Researcher: The target is a bacterial bleomycin resistance protein: MNASRMNPILPVSDLPHVVAVLTSILGRRATFVDGERWAQFDLGGGRLALAAGGAAEDGPALAVKVSRLDATVARLRADGYRVGDTGRGPHERSATVTVDGATGWSVVLYEPLEP

The starting nanobody, numbered sequentially along its chain, is: QVQLQESGGGLVQAGDSLRLSCTTSGSLSDFAAVGWFRQAPGEEREFGASITSSGSTNYADSVKGRFTISRDNAKNTVYLQMNSLKAEDTAVYYCAAIGRFLFDYDDEYQYWGQGTQVTVSS

In silico complex, binder last:
Amino acid sequence: MNASRMNPILPVSDLPHVVAVLTSILGRRATFVDGERWAQFDLGGGRLALAAGGAAEDGPALAVKVSRLDATVARLRADGYRVGDTGRGPHERSATVTVDGATGWSVVLYEPLEP
Amino acid sequence: QVQLQESGGGLVQAGDSLRLSCTTSGSLSDFAAVGWFRQAPGEEREFGASITSSGSTNYADSVKGRFTISRDNAKNTVYLQMNSLKAEDTAVYYCAAIGRFLFDYDDEYQYWGQGTQVTVSS
């Protein structure tokens, strides 16, 4: 199948505090921490991301890792769904799908670039 | 597209110091962490040291207190200062980096340099 992972991304204002609270709740440490801007927790095959600072400005999202980004975007547009322009970061490509504009969160499809 | 270039290796005597450099082809801020690994002949590659984008450092026990990792964002360069070198530090030293992804992170190093030889003689 095309999709291989779903990662909720929650914006936070105080990353060290939220990481400490979640560590206590989950009984697990974050599996990755990048300064005070990003942290991840893995549990039961799921991954939760916490975004702070500039990374938090995009608001809540469900990130979905896909292996065929361009084909997925083309199919969604052909089916009448609203998909934003494909973006490119240093290590991945992505596109945002508007699913429920009333609630202020989005789906972000991403595909890692080959190293 | 991403390239890591090590420099500064060579032949030194036990007790000497040596500084390795790792220059990235893009901005150093594009990486969540940069680290140094080493591999002696016939051995598995082992972790030496790492530095995160926030400046947090981590060291293997075998080099702690003798090696110092640092970064210079303006020069897109990470340094490994190696003091009090021992014959057992003889190895090929590899620079490696973890990308700063926007949507998830794997903690595996994705980018690797070609390595630089360090030889410590008695």

Modeller: Every structure and binding outcome here comes from computation rather than experiment.

Researcher: The first round is S56T+I98R+L102S. In the binder, Ser56 has no steady contact, Ile98 grazes target Phe32, and Leu102 lies against target Glu92 with a backbone hydrogen bond. Which way does this push predicted binding?

Modeller: Downward. No reliable pose emerges, so contacts cannot explain the loss or single out a mutation. The starting design stays.

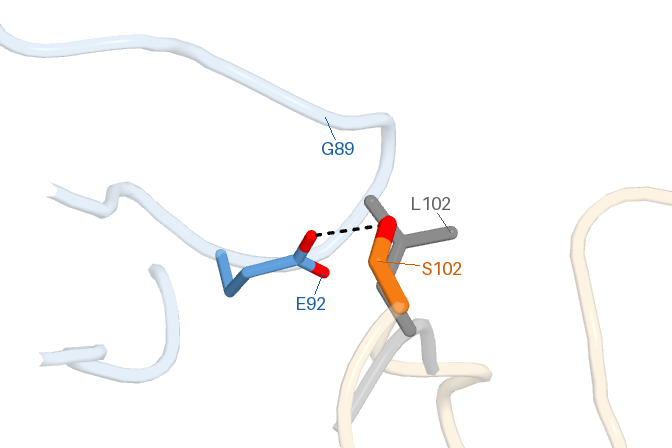
L102S near target Gly89 and Glu92, with the old side chain gray, the new one orange and target residues blue. These views use one predicted model apiece and draw its polar contacts as dashes; only those that persist from model to model count as bonds in the text.

Researcher: In G99M+L102W+F103Q, binder Gly99 skims target His91, Leu102 meets target Glu92, and Phe103 nestles among target Ile9, Glu92, Ser94, Val108 and Tyr110. Does predicted binding match, exceed or fall short of the best design so far?

Modeller: It falls short, with no dependable placement. Polar glutamine may suit that largely hydrophobic patch poorly, though the two bulkier replacements could also matter.

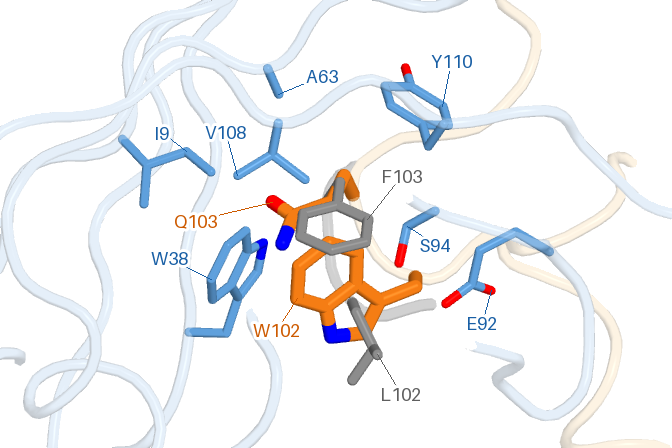
F103Q and L102W with target Ile9, Glu92, Val108 and Tyr110.

Researcher: Take F101Y+D104N+Y105S. Binder Phe101 touches target His91 and Glu92, and Asp104 engages target Arg5 and Tyr110. Binder Tyr105 rests on target Phe32 and Trp38, hydrogen bonding to Asp34, Arg37, Gln40 and Arg47. Is affinity gained or lost?

Modeller: It is predicted to be lost, and the pose is uncertain. Asparagine cannot keep the salt bridge to target Arg5, and serine offers little packing surface; either might contribute.

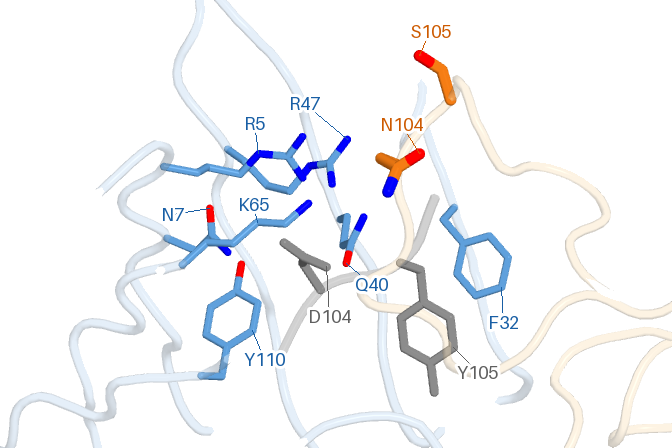
D104N and Y105S overlaid on the earlier pose, near target Arg5, Phe32 and Tyr110.

Researcher: D30G+F101R+Y105R changes those same two aromatics, plus binder Asp30, which contacts target Pro90 and His91. Is it a stronger or weaker binder?

Modeller: A weaker one in the prediction, with no trustworthy pose. Added positive charge may be unwelcome near the target's arginines, but that is conjecture.

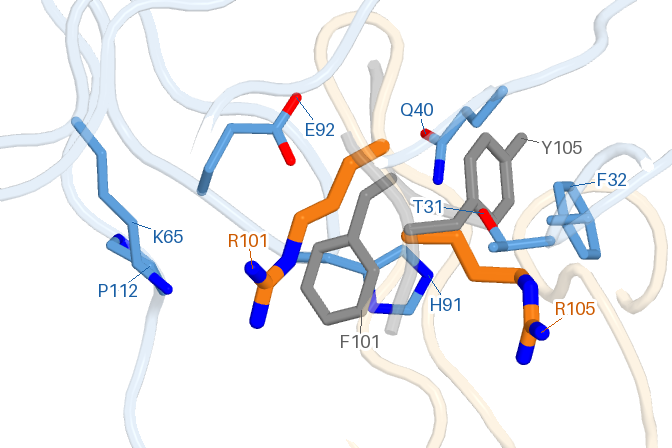
Y105R and F101R with target Phe32, Gln40, His91 and Glu92.

Researcher: L102I+Y105L+Y111I alters binder Leu102 at target Glu92, Tyr105 at target Phe32 and Trp38, and Tyr111 at target His91 and Pro115. Is binding preserved?

Modeller: No, predicted binding is reduced. Both tyrosine hydroxyls disappear, but without a settled pose the cause stays open.

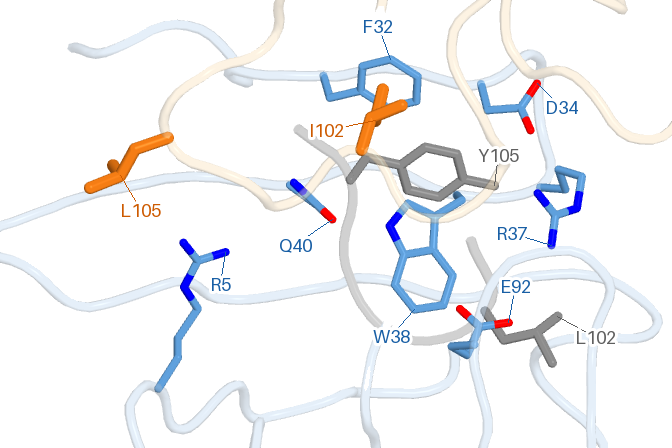
Y105L and L102I overlaid on the earlier pose, near target Phe32, Trp38 and Glu92.

Researcher: For S54P+R100S+Y111M, binder Ser54 brushes target Gly35, Arg100 forms a salt bridge with target Asp34, and Tyr111 hydrogen bonds to target His91. Where does binding move?

Modeller: Downward, as modelled, and the complex is poorly defined. Losing the salt bridge is one plausible cause among these changes.

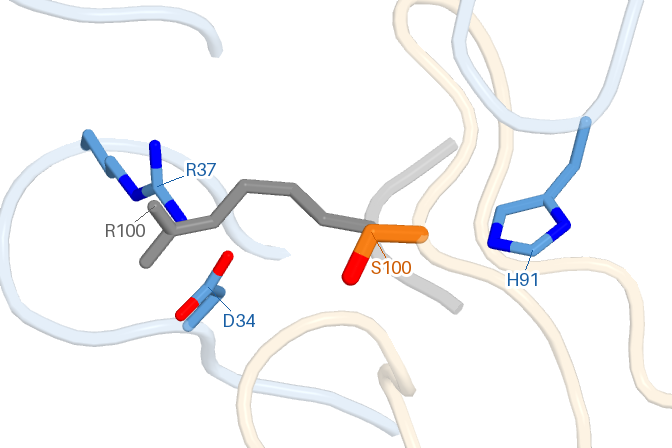
R100S with target Asp34, Arg37 and His91.

Researcher: Now F101T+Y105V+D107L, all in CDR3. Binder Phe101 sits against target His91 and Glu92, Tyr105 has its network around target Phe32, and Asp107 has no steady partner. Does this match, exceed or trail the starting design?

Modeller: It far exceeds it in predicted binding and becomes the best design so far. Binder Thr101 keeps both contacts, Val105 keeps target Phe32 and the backbone bonds to Gln40 and Arg47, and Leu107 covers target Thr31 and Phe32. In CDR2, binder Thr52 and Ser54 gain hydrogen bonds to target Asp34. Smaller side chains may let the loops settle while leucine adds hydrophobic contact, though the credit cannot yet be divided.

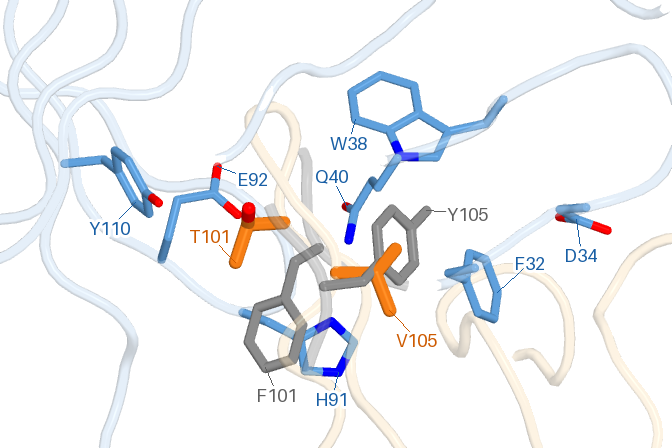
Y105V and F101T with target Phe32, Gln40, His91 and Glu92.

Researcher: On that design, consider A32L+S53D+L102S. Binder Ala32 touches target Phe32, Ser53 hydrogen bonds to target Asp34, and Leu102 bonds through its backbone to target Glu92. Does affinity rise or fall?

Modeller: Predicted affinity falls. Binder Leu32 keeps its contact and Ser102 adds a bond to target Glu92, but Asp53 hardly reaches target Asp34, and binder Asp104 loses its salt bridge to target Arg5. Repulsion between the neighbouring aspartates may contribute.

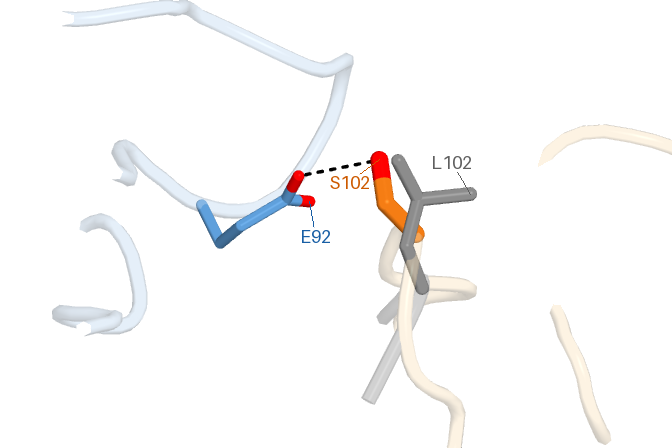
L102S beside target Glu92.

Researcher: F31Y+F103Y+L107Y puts tyrosines where binder Phe31 meets target His91, Phe103 fills the patch around target Ile9, and Leu107 covers target Thr31 and Phe32. Stronger or weaker?

Modeller: Neither; predicted binding is about equal, so nothing carries forward. The packing persists, binder Tyr103 bonds to target Ser94, and Tyr107 bonds to target Gln40 and Asp42, while binder Thr52 loses its bond to target Asp34. New hydrogen bonds may only repay the cost of shedding water.

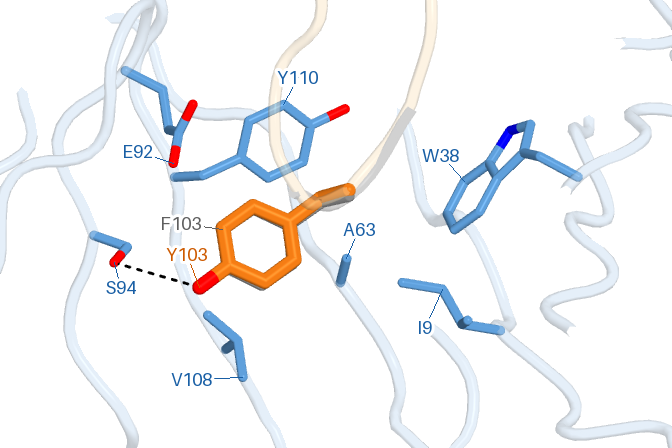
F103Y with target Ile9, Ser94, Val108 and Tyr110.

Researcher: R100M+D104W+D106W replaces the binder's salt bridges from Arg100 to target Asp34, Asp104 to target Arg5 and Arg47, and Asp106 to target Lys65. Does binding survive?

Modeller: It is greatly reduced in the prediction. The pose shifts: binder Met100 only grazes target Pro90 and His91, Trp104 lands on target Arg37 and Trp38, and Trp106 on target Glu92, Val108 and Tyr110. Binder Phe103 loses target Ile9. Hydrophobic bulk seems a poor substitute for the charge pairs.

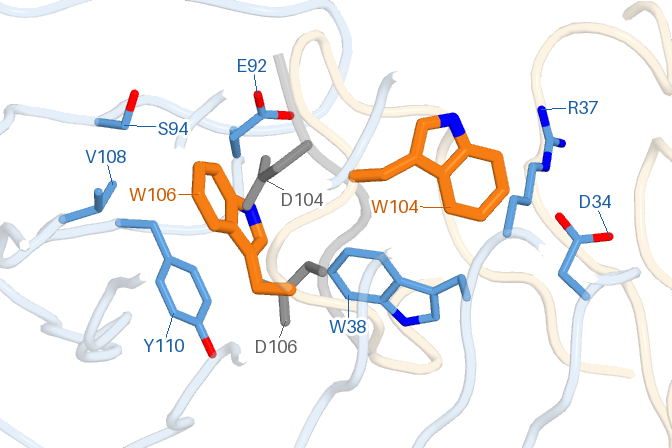
D104W and D106W near target Arg37, Trp38, Val108 and Tyr110, with the old binder overlaid on the new pose.

Researcher: R100V comes alone, where binder Arg100 pairs with target Asp34. In which direction does it push binding?

Modeller: Sharply downward, the prediction says, leaving no credible pose. This isolates the arginine as important here, probably for its charge and reach, which valine, serine and methionine cannot supply together.

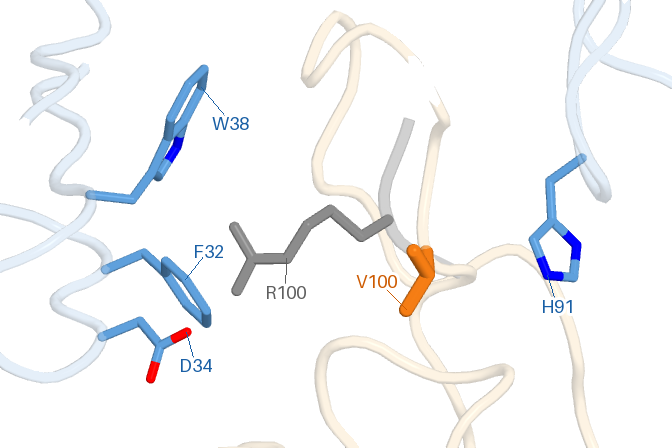
R100V with target Phe32, Asp34, Trp38 and His91.

Researcher: L107D restores aspartate where binder Leu107 lies over target Thr31 and Phe32. Does it retain, exceed or fall short of the current binding?

Modeller: It is computed to fall short. Binder Asp107 gives up that packing and merely brushes target Arg47. Leucine therefore contributes in its own right, likely by burying nonpolar surface.

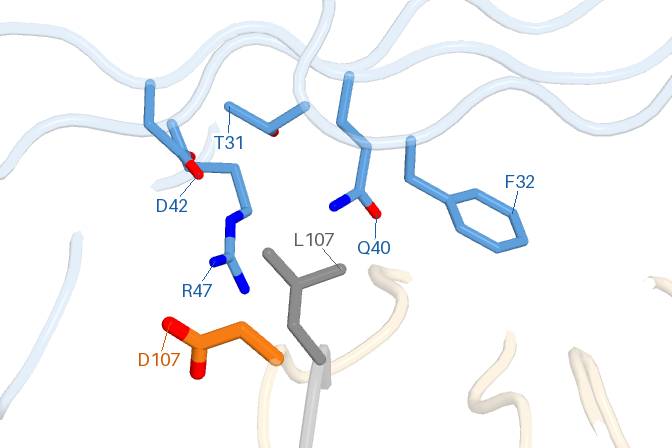
L107D with target Thr31, Phe32, Asp42 and Arg47.

Researcher: I98R now comes alone. Binder Ile98 has no steady contact in this design. Is affinity gained or lost?

Modeller: It gains predicted affinity, and this is now the best design so far. Binder Arg98 lies against target Phe32, Asp104 adds a bond to target Asn7, and Leu107 reaches target Asp42. Arginine's length and attraction to aromatic rings may help. The first round included it, but with other mutations and a different CDR3.

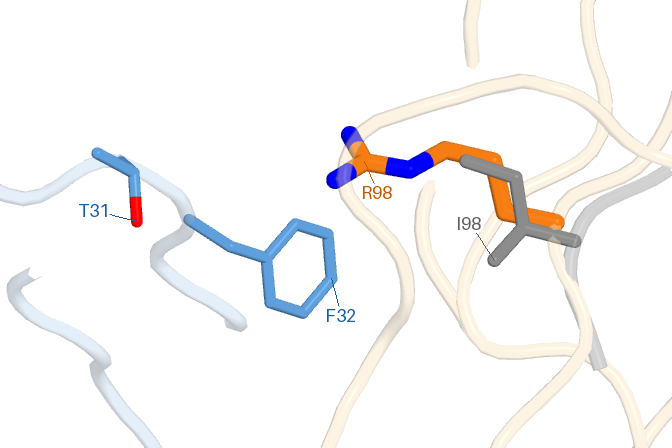
I98R with target Thr31 and Phe32.

Researcher: With binder Arg98 in place, Leu107 touches target Thr31 and Asp42. Does L107D make a stronger or weaker binder here?

Modeller: A weaker one, as modelled. Binder Asp107 forms a salt bridge with target Arg47 but sits close to target Asp42. Repulsion and lost packing apparently outweigh the new pair, so leucine stays.

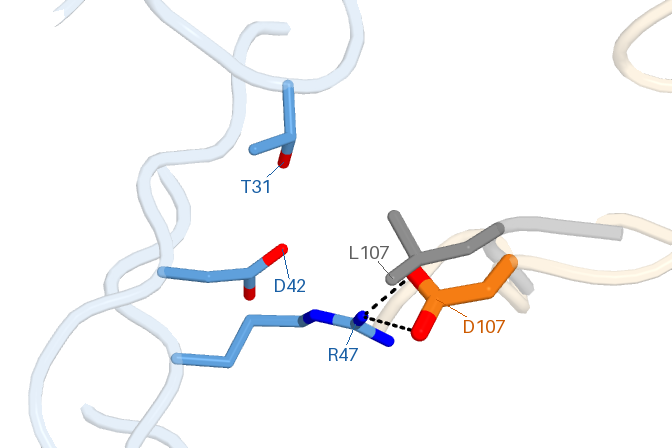
L107D with target Thr31, Asp42 and Arg47.

Researcher: In S54R+L102F+F103V, binder Ser54 hydrogen bonds to target Asp34 and Gly35, Leu102 holds target Glu92 by its backbone, and Phe103 occupies the patch around target Ile9. Is binding preserved?

Modeller: No, predicted binding drops heavily, with no convincing pose. Valine may underfill the patch and arginine may crowd CDR2, but neither is isolated.

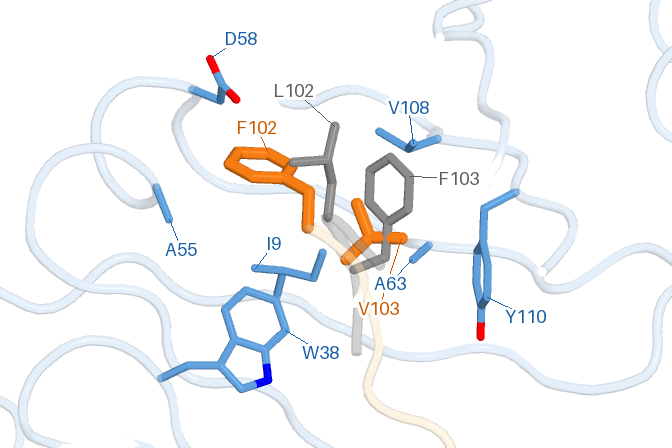
F103V and L102F with target Ile9, Ala63, Val108 and Tyr110.

Researcher: T52G+S56P+F103Y changes binder Thr52, which touches target Phe32 and bonds to Asp34; binder Ser56, which skims target Gly35; and binder Phe103 in its patch. Which way does binding go?

Modeller: Steeply downward in the prediction. Binder Gly52 and Pro56 make no steady contacts, and Ser54 loses its hold on target Asp34. Binder Tyr103 keeps its packing and bonds to target Ser94, as in the level ninth round, so a disturbed CDR2 is the likelier cause.

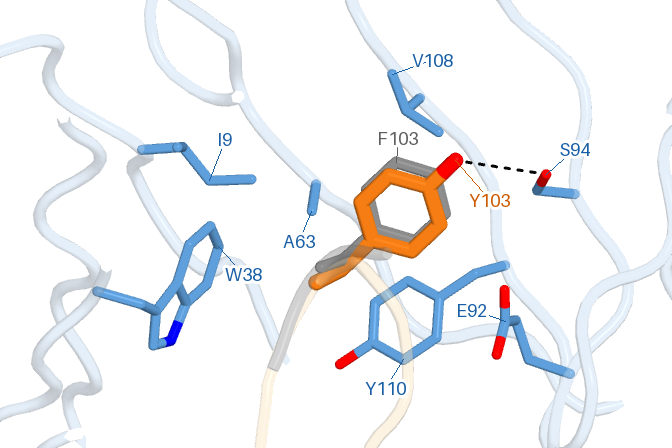
F103Y with target Ile9, Ala63, Ser94 and Tyr110.

Researcher: For S56T+L102S+Y111R, binder Ser56 grazes target Gly35, Leu102 has its backbone bond to target Glu92, and Tyr111 contacts target His91 and Pro115. Does this match, exceed or trail the best design so far?

Modeller: It exceeds it in predicted binding and takes its place. Binder Thr56 bonds to target Gly35's backbone, Ser102 adds a side-chain bond to target Glu92, and Arg111 keeps only target Pro115. Binder Arg98 also bonds to target Thr31's backbone. These bonds may outweigh the contacts lost at target Pro90 and His91. S56T and L102S both appeared in losing combinations, so context seems to matter.

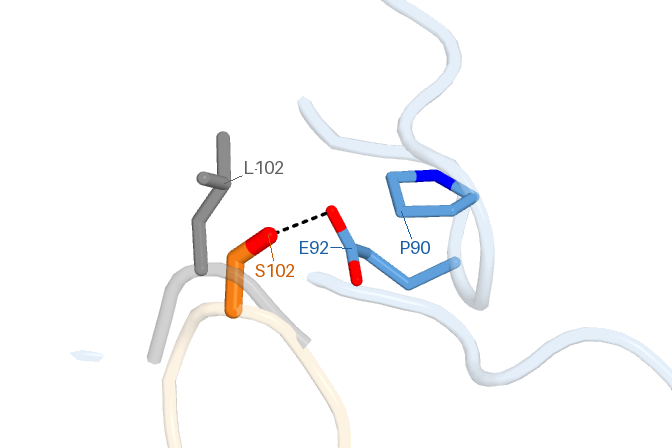
L102S with target Pro90 and Glu92.

Researcher: T101R+V105Y+R111Y alters binder Thr101 against target Glu92, Tyr110 and Pro112, Val105 at target Phe32 and Gln40, and Arg111 at target Pro115. Does affinity rise or fall?

Modeller: Predicted affinity falls a long way, and no clear pose remains. Larger residues at binder positions 101 and 105 may crowd the loop, though the blame cannot be assigned.

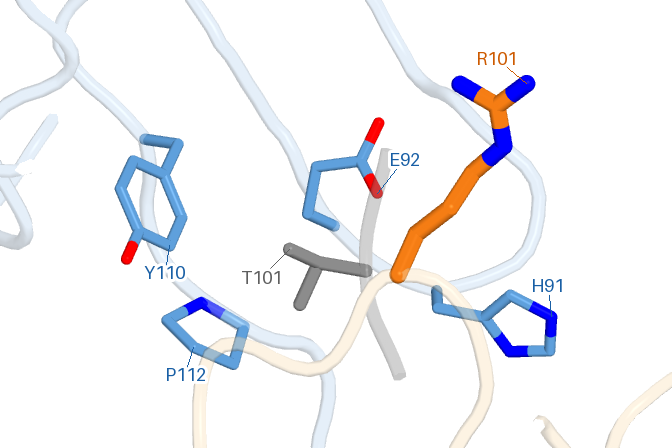
T101R overlaid on the earlier pose, near target His91, Glu92, Tyr110 and Pro112.

Researcher: In D30S+S53F+S54D, binder Asp30 touches target His91, Ser53 bonds to target Asp34 and Arg37, and Ser54 bonds to target Asp34 and Gly35. Stronger or weaker?

Modeller: Weaker, by the prediction. Binder Ser30 and Phe53 make only glancing contacts, and Asp54 keeps its backbone bond but brings negative charge beside target Asp34. Lost hydroxyl bonds and repulsion probably both count.

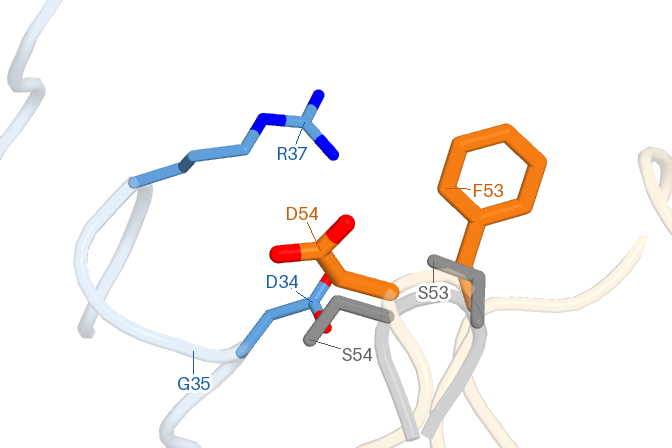
S54D and S53F with target Asp34, Gly35 and Arg37.

Researcher: Which design is best overall?

Modeller: The one from round seventeen, carrying S56T+I98R+F101T+L102S+Y105V+D107L+Y111R. It is predicted to bind far better than the starting design, with moderate confidence in the interface.

Its sequence is: QVQLQESGGGLVQAGDSLRLSCTTSGSLSDFAAVGWFRQAPGEEREFGASITSSGTTNYADSVKGRFTISRDNAKNTVYLQMNSLKAEDTAVYYCAARGRTSFDVDLEYQRWGQGTQVTVSS

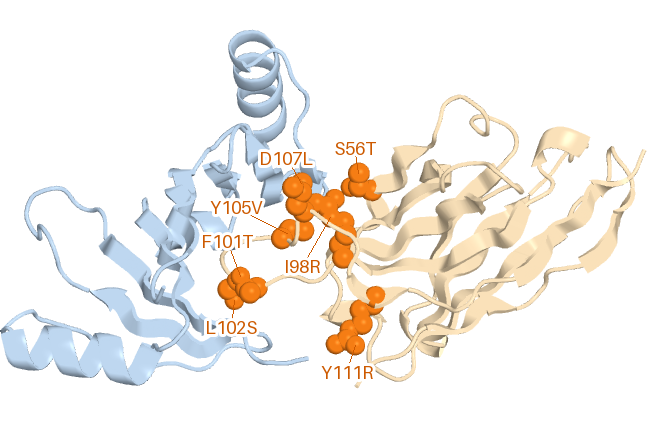
The final complex, with the target pale blue, the binder pale orange and side chains that differ from the start as orange spheres.

Researcher: What does this target want from a binder?

Modeller: The predictions favor an aromatic residue at binder position 103, against target Ile9, Ala63, Val108 and Tyr110, and aspartate at 104, pairing with target Arg5 and Arg47. In CDR2, they favor small hydroxyl side chains at 52, 53, 54 and 56, around target Asp34 and Gly35.

Single mutations support binder Arg98 against target Phe32, Leu107 against target Thr31, and Arg100, although the final model no longer shows its salt bridge. Binder Thr101, Ser102, Val105 and Arg111 are supported only in combination.

The predictions discourage acidic residues beside target Asp34 or Asp42, glycine and proline substitutions in CDR2, shrinking binder position 103, and trading salt bridges for hydrophobic bulk.